Researcher: The target is a DUF2292 domain-containing protein from Planctomycetota, with this sequence: MKIADQSAIFVPMVTQGTTPTNQHKVTQLREAMAAILLEILQRGFHGTAGIELSVQDGTIQHIRRRVERIER

The starting binder is a nanobody, numbered sequentially along its chain: QVQLVESGGGLVQAGDSLTLSCAASGRTSSITVTGWFRQHPGKEREFVASILARSGITYYADSVKGRFTISRDDVKNMVYLQMNSLKPEDTAVYYCAALARLGDGSDDPLKIYWGQGTQVTVSS

The predicted pose of the binder on its target:
Amino acid sequence: MKIADQSAIFVPMVTQGTTPTNQHKVTQLREAMAAILLEILQRGFHGTAGIELSVQDGTIQHIRRRVERIER
Amino acid sequence: QVQLVESGGGLVQAGDSLTLSCAASGRTSSITVTGWFRQHPGKEREFVASILARSGITYYADSVKGRFTISRDDVKNMVYLQMNSLKPEDTAVYYCAALARLGDGSDDPLKIYWGQGTQVTVSS
Repeated sequence: MKIADQSAIFVPMVTQGTTPTNQHKVTQLREAMAAILLEILQRGFHGTAGIELSVQDGTIQHIRRRVERIER
Repeated sequence: QVQLVESGGGLVQAGDSLTLSCAASGRTSSITVTGWFRQHPGKEREFVASILARSGITYYADSVKGRFTISRDDVKNMVYLQMNSLKPEDTAVYYCAALARLGDGSDDPLKIYWGQGTQVTVSS
């Protein structure tokens, strides 16, 4: 996920993209969210799910997913 | 936009192994995650396993962890569920499911696609 904001009309805007580390982490975040949604958006699922990001100086360090099922 | 067809179900004995296959067709590049669910008689479907399309990271329900393995073949657009050490409690209809984008944009909505299911029966 990259690409400078072209609304500034200064092409190329290569310095407006995220770092390679953050681009990789954002892709991982989207994948983690998709996996959570597939797992929980089912009849009969009761519980909570979440994603936690650890960020240091604007750079994503860790992505932790959590899916908690509550028995009924 | 995405079609899923399961195969490989059948009748086996406790302790046996079985491999399920899920063939995907259509807009397969839009799939973000593929997974397996199962439905026991009289119960709702439950999650079994999933595999992320890009990273290949896998997730498993606690009840199958260590016995089942999900894998993929990107060239053939296949996802497999290797089921080892089968128990009578694994008896269920197994469904392949995929979550896919409806368009090419990163903000486009996602839709879940389902196969028709394949029966797995484990006798004691």

Modeller: All structures and binding effects here come from computation rather than measurement.

Researcher: What do the binder mutations R54S, D108V and I112E do together?

Modeller: They are predicted to be neutral, so the parent stays. In CDR2, Ser54 gives up arginine's packing against target Thr27 and Glu31, but keeps the backbone hydrogen bond to Glu31 and adds another. In CDR3, Glu112 meets target Leu38 as isoleucine does, and position 108 has no lasting contact either way. Gains and losses may cancel.

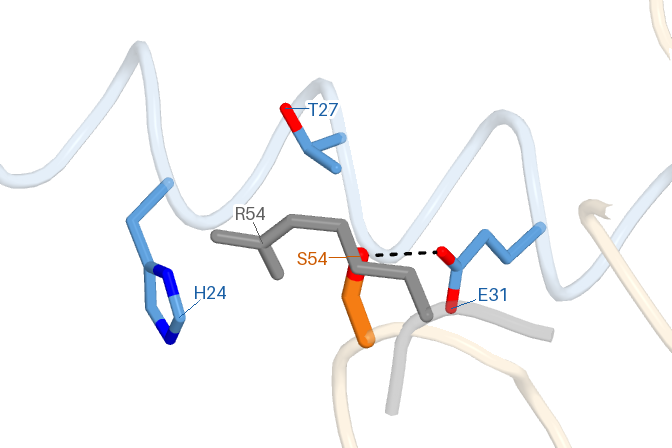
R54S beside target His24, Thr27 and Glu31, with the old side chain gray, the new one orange and target residues blue. Only one of the repeated predictions is pictured each time, with dashes for its possible hydrogen bonds; the description keeps to bonds found in a majority of the models.

Researcher: What about G35F in CDR1?

Modeller: Predicted binding is reduced. Gly35 only grazes target Leu38, and with phenylalanine the complex cannot be modelled reliably. There may be no room for a ring.

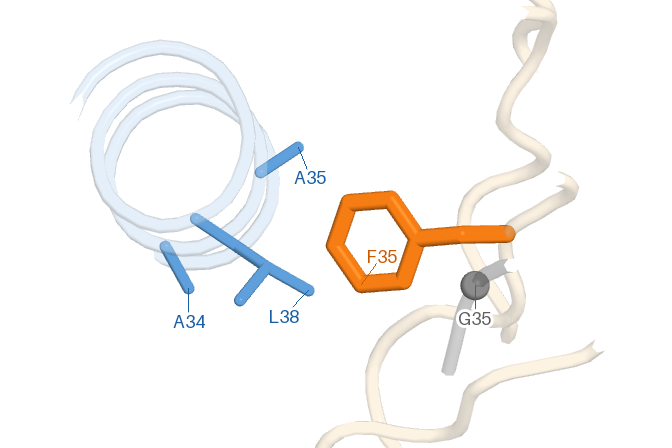
G35F with target Ala34, Ala35 and Leu38.

Researcher: And T32K, in the same loop?

Modeller: This is predicted to be beneficial and becomes the parent. Lysine, like threonine, only brushes target Ala34, and binder Arg54 loses its backbone hydrogen bond to Glu31, so the contacts don't explain the gain.

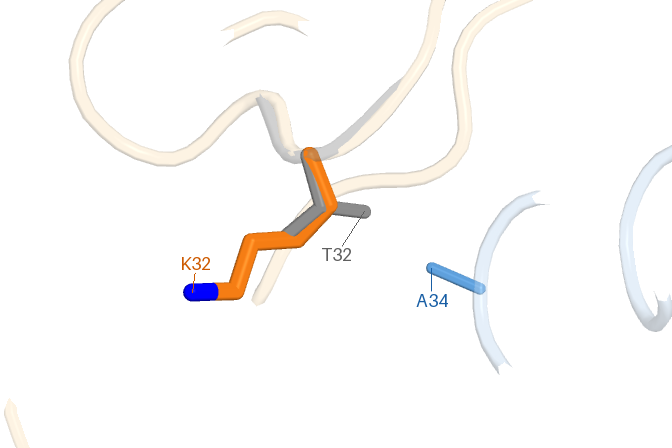
T32K near target Ala34, with the old binder laid onto the new pose.

Researcher: How does I112W fare?

Modeller: Predicted binding is greatly reduced. Ile112 rests against target Leu38, whereas the tryptophan variant has no dependable pose. Its large, rigid ring probably fits poorly there.

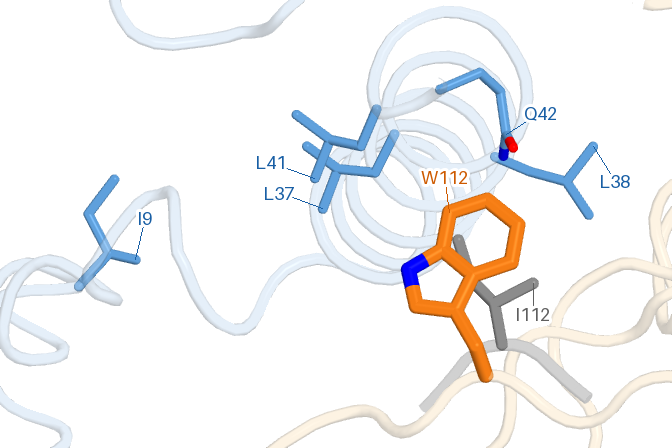
I112W with target Ile9, Leu37, Leu38, Leu41 and Gln42.

Researcher: What happens with G35M, R54N and Y59W?

Modeller: The set is predicted to be strongly deleterious. In the parent, Gly35 lies near target Leu38, Arg54 meets Thr27 and Glu31, and CDR2's Tyr59 lies against Ala35 and Arg65. The variant cannot be placed with confidence, and no single mutation can be blamed.

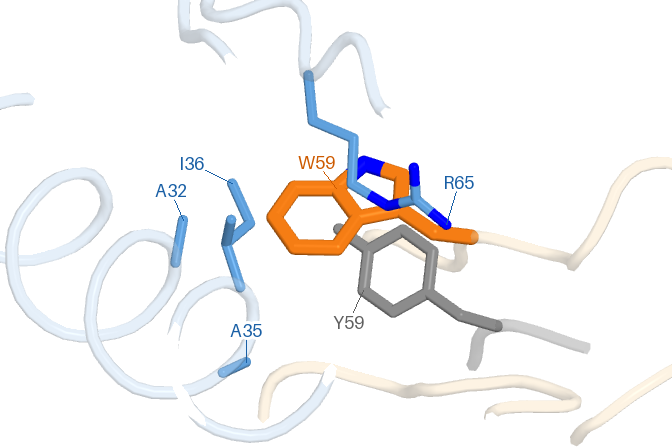
Y59W with target Ala32, Ala35, Ile36 and Arg65.

Researcher: What does Y59N do?

Modeller: It reduces predicted binding. Asparagine hydrogen-bonds to target Arg65, and framework Glu44 gains a salt bridge with target Arg43, but the ring's packing against Ala35 and Arg65 is gone. The polar gains apparently don't make up for it.

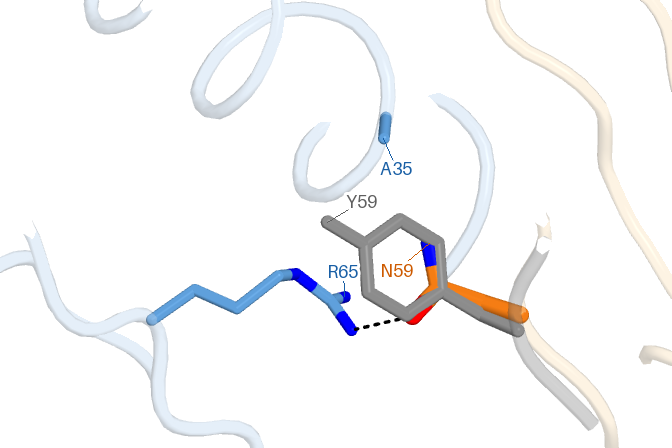
Y59N with target Ala35 and Arg65.

Researcher: And L99F in CDR3?

Modeller: It is predicted to be deleterious. Leu99 sits against Ala34 and Leu38 on the target helix, and phenylalanine leaves the pose uncertain. This hydrophobic patch may accommodate a chain more easily than a flat ring.

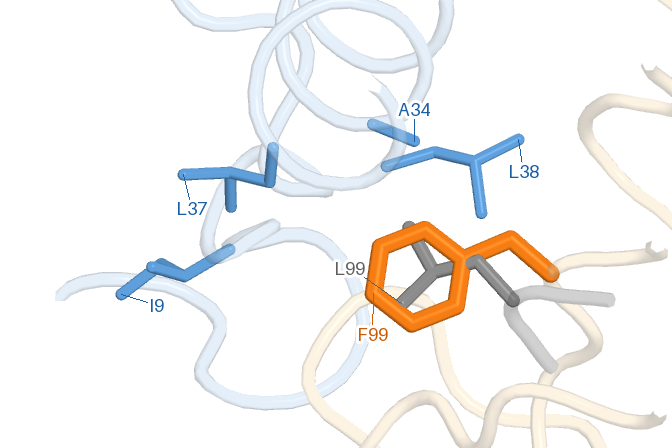
L99F with target Ile9, Ala34, Leu37 and Leu38.

Researcher: What about Y59W alone?

Modeller: Predicted binding is reduced. Tryptophan keeps tyrosine's contacts with target Ala35 and Arg65, but binder Ser55 loses its backbone hydrogen bond to Glu31. The larger ring may nudge CDR2 out of place.

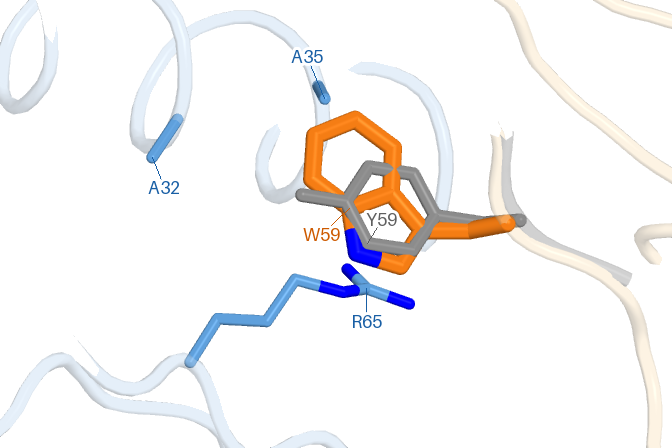
Y59W with target Ala32, Ala35 and Arg65.

Researcher: How do R54S, S55A and L99M fare?

Modeller: Predicted binding is improved, and they join T32K in the parent. Ser54 replaces arginine's packing with hydrogen bonds to target Glu31. Ala55 keeps its backbone bond to Glu31 and adds contact with Gln28. Nearby, binder Ala53 gains a backbone bond to Glu31, Ile57 meets Gln28, and Leu52 shifts from Ala35 to Ala32. Met99 retains target Ala34 and Leu38 and also reaches Leu37. Smaller side chains may let CDR2 settle around Glu31, though the credit belongs to the whole set.

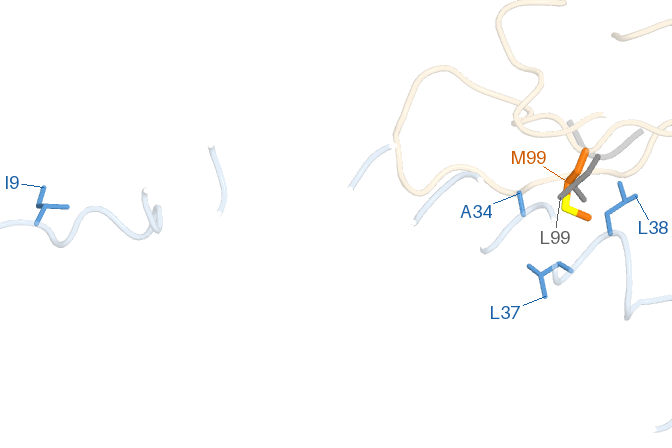
L99M with target Ile9, Ala34, Leu37 and Leu38.

Researcher: What does V33I do in CDR1?

Modeller: It is predicted to be strongly deleterious. Val33 nestles against target Ala34, Ala35 and Leu38, and isoleucine yields no trustworthy pose. The fit seems too close for even one more carbon.

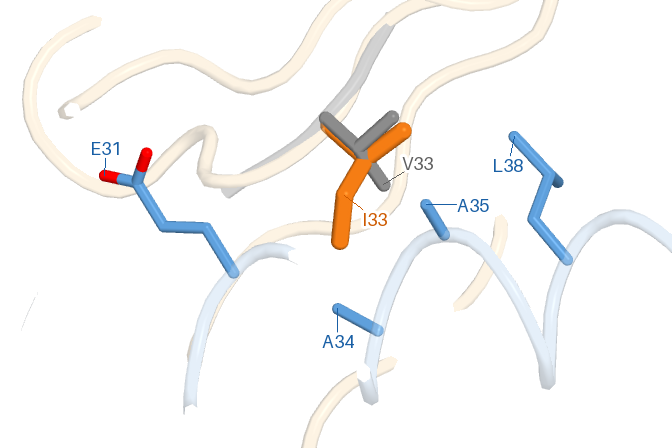
V33I with target Glu31, Ala34, Ala35 and Leu38, the variant laid onto the earlier design's pose.

Researcher: And A55L, Y59H and A97S together?

Modeller: They reduce predicted binding. Leu55 reaches target His24 as well as Gln28, but loses the backbone bond to Glu31. His59 keeps Arg65 and loses Ala35, while CDR3's Ser97, like alanine, only skims Leu38. Either loss could matter.

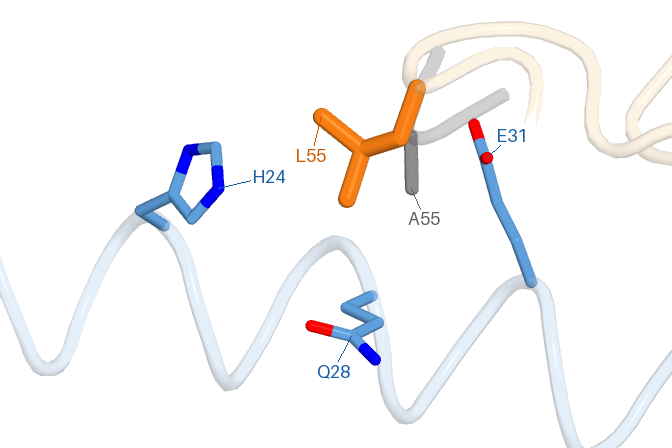
A55L with target His24, Gln28 and Glu31.

Researcher: What about I112Q?

Modeller: It is predicted to be beneficial and is carried forward. Glutamine keeps isoleucine's contact with target Leu38 and adds a hydrogen bond to the backbone of Leu41. Binder Ala97 now settles against Leu38, although Val33 loses that contact and Met99 loses Leu37. The new bond may explain the gain, since an amide can donate to a backbone carbonyl, which the earlier glutamate cannot.

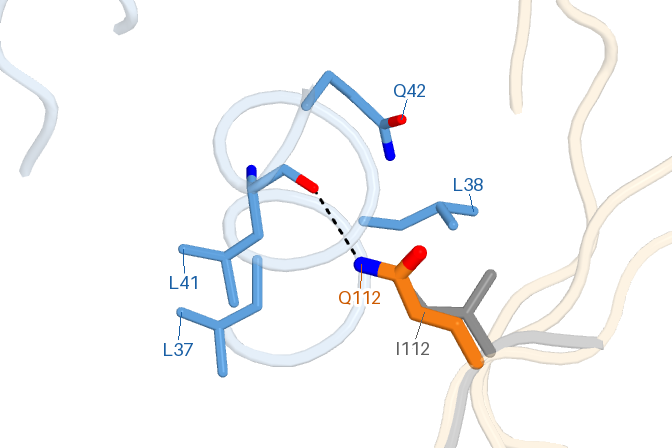
I112Q with target Leu37, Leu38, Leu41 and Gln42.

Researcher: What happens with G35V, A97Q and L110M?

Modeller: Predicted binding is sharply reduced. Val35 now presses against target Leu38, and Gln97 keeps alanine's contact with it, but CDR3's Met110 loses leucine's hold on Ala34. Binder Met99 also loses Ala34, Tyr59 loses Ala35, and Ala55 loses its bond to Glu31. Crowding around Leu38 may displace the helix.

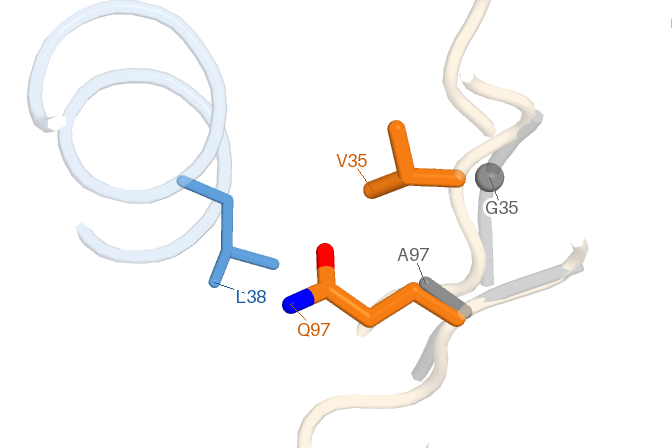
A97Q and G35V with target Leu38, the old binder laid onto the new pose.

Researcher: And I57F, S106N and D107V?

Modeller: Predicted binding is essentially unchanged, so the parent stays. Phe57 meets target Gln28 and CDR3's Asn106 meets Arg30, just as the old residues do, while position 107 has no stable contact. Binder Tyr59 loses Ala35 without evident cost.

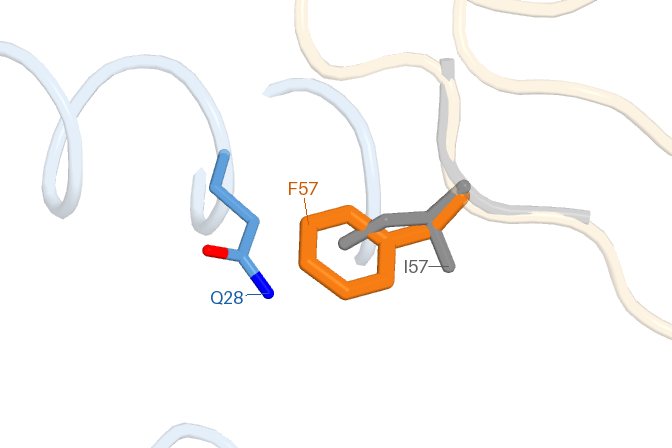
I57F with target Gln28.

Researcher: What does S50N do in CDR2?

Modeller: It is predicted to be neutral and is not kept. Serine and asparagine both make only glancing contact with target Ala35. Binder Tyr59 again loses Ala35, so that contact alone seems dispensable.

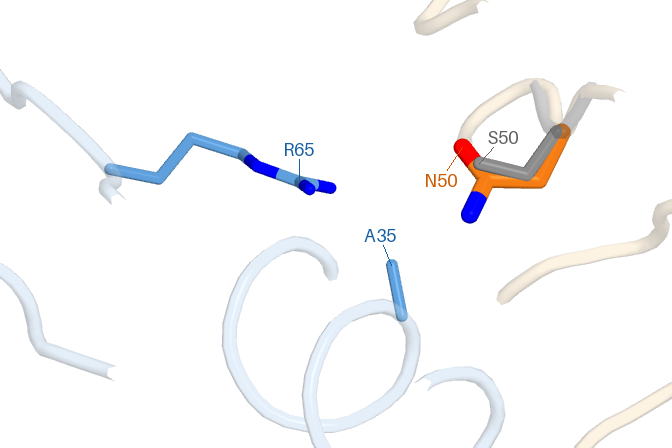
S50N with target Ala35 and Arg65.

Researcher: How about Y59E, A97I and M99A?

Modeller: Together they are predicted to be strongly deleterious, and no reliable pose emerges. They remove the ring beside target Ala35 and Arg65, add bulk beside Leu38, and shorten the chain covering Ala34 and Leu38. Any of these could be responsible.

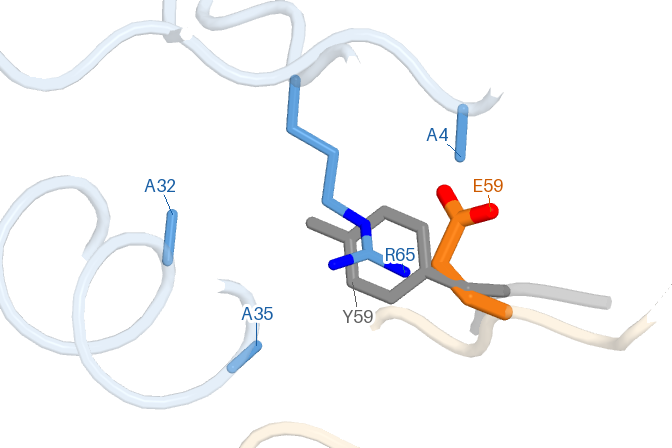
Y59E with target Ala4, Ala32, Ala35 and Arg65.

Researcher: And G35V by itself?

Modeller: Predicted binding is reduced. Valine makes fuller contact with target Leu38 than glycine, and binder Ser106 and Asp107 gain a backbone hydrogen bond and a salt bridge, respectively, with Arg30. But binder Ala55 loses Gln28 and Glu31, and Tyr59 loses Ala35. As every larger residue tried here accompanies a predicted loss, glycine probably leaves space the helix needs.

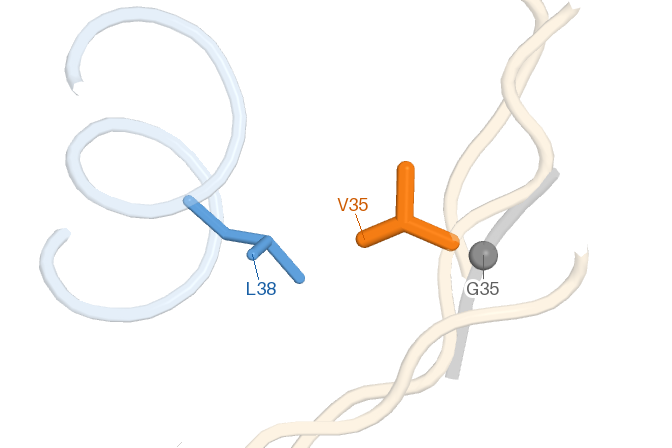
G35V with target Leu38, the old binder laid onto the new pose.

Researcher: What do L52F, Y59T and A97P do?

Modeller: They greatly reduce predicted binding. Phe52 keeps target Glu31 and Ala32 and extends to Ala35 and Arg65, where Thr59 retains only a faint touch on Arg65. Pro97 still meets Leu38. Losing tyrosine, or proline's constraint on the backbone, may be costly, but the effects can't be separated.

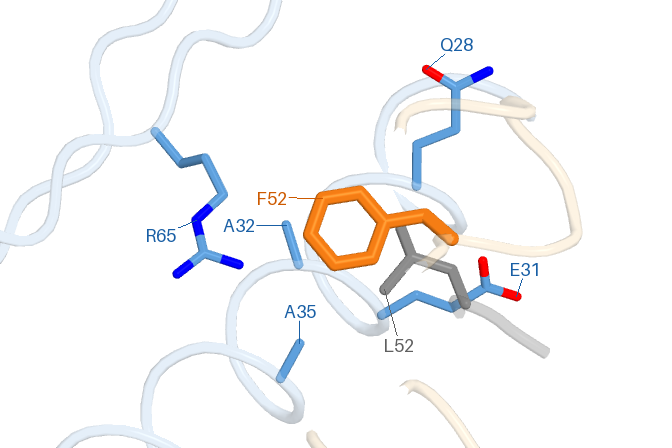
L52F with target Gln28, Glu31, Ala32, Ala35 and Arg65.

Researcher: And L110Y?

Modeller: It is predicted to be deleterious. Tyrosine meets target Ala34 as leucine does, but binder Ala55 loses its backbone bond to Glu31. The extra bulk may shift the pose enough to disturb CDR2.

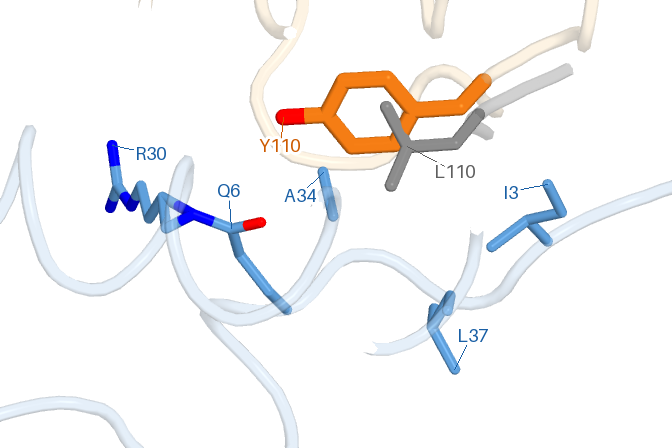
L110Y with target Ile3, Gln6, Arg30, Ala34 and Leu37.

Researcher: Which design is best overall?

Modeller: The one carrying T32K, R54S, S55A, L99M and I112Q. Its predicted binding is greatly improved over the start, with moderate confidence in the interface. Its sequence is: QVQLVESGGGLVQAGDSLTLSCAASGRTSSIKVTGWFRQHPGKEREFVASILASAGITYYADSVKGRFTISRDDVKNMVYLQMNSLKPEDTAVYYCAAMARLGDGSDDPLKQYWGQGTQVTVSS

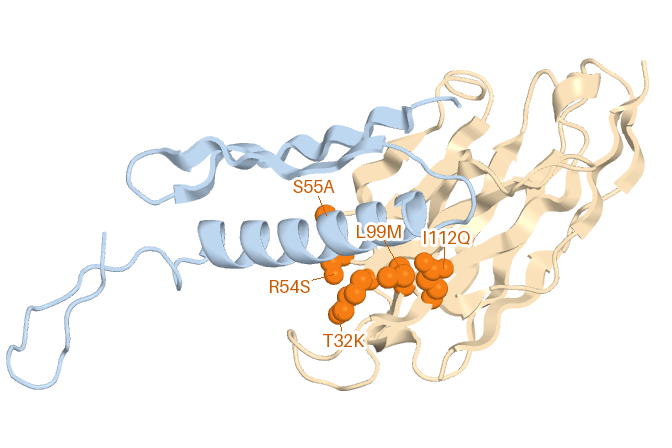
The whole final complex, with the target pale blue, the binder pale orange and side chains that differ from the start as orange spheres.

Researcher: What does this target want from a binder?

Modeller: The predictions favor a close fit along its helix. Target Glu31 takes hydrogen bonds from a compact CDR2, with Ala53, Ser54 and Ala55, while binder Lys32 and Leu52 rest against it. The hydrophobic face of Ala34, Ala35 and Leu38 suits modest nonpolar side chains, as in binder Val33, Ala97, Met99 and Leu110, with glycine at 35 leaving room.

Tyrosine is favored at binder position 59, beside target Arg65, and glutamine at 112, where it meets both Leu38 and the Leu41 backbone. Framework Phe37, Glu44, Phe47 and Trp114 cover the target from Leu38 to Arg43, though their importance is untested.

The predictions disfavor enlarging binder position 33 or 35, placing aromatic rings at 99, 110 or 112, and replacing Tyr59. Added contact tends not to pay when it costs CDR2 a hydrogen bond to Glu31.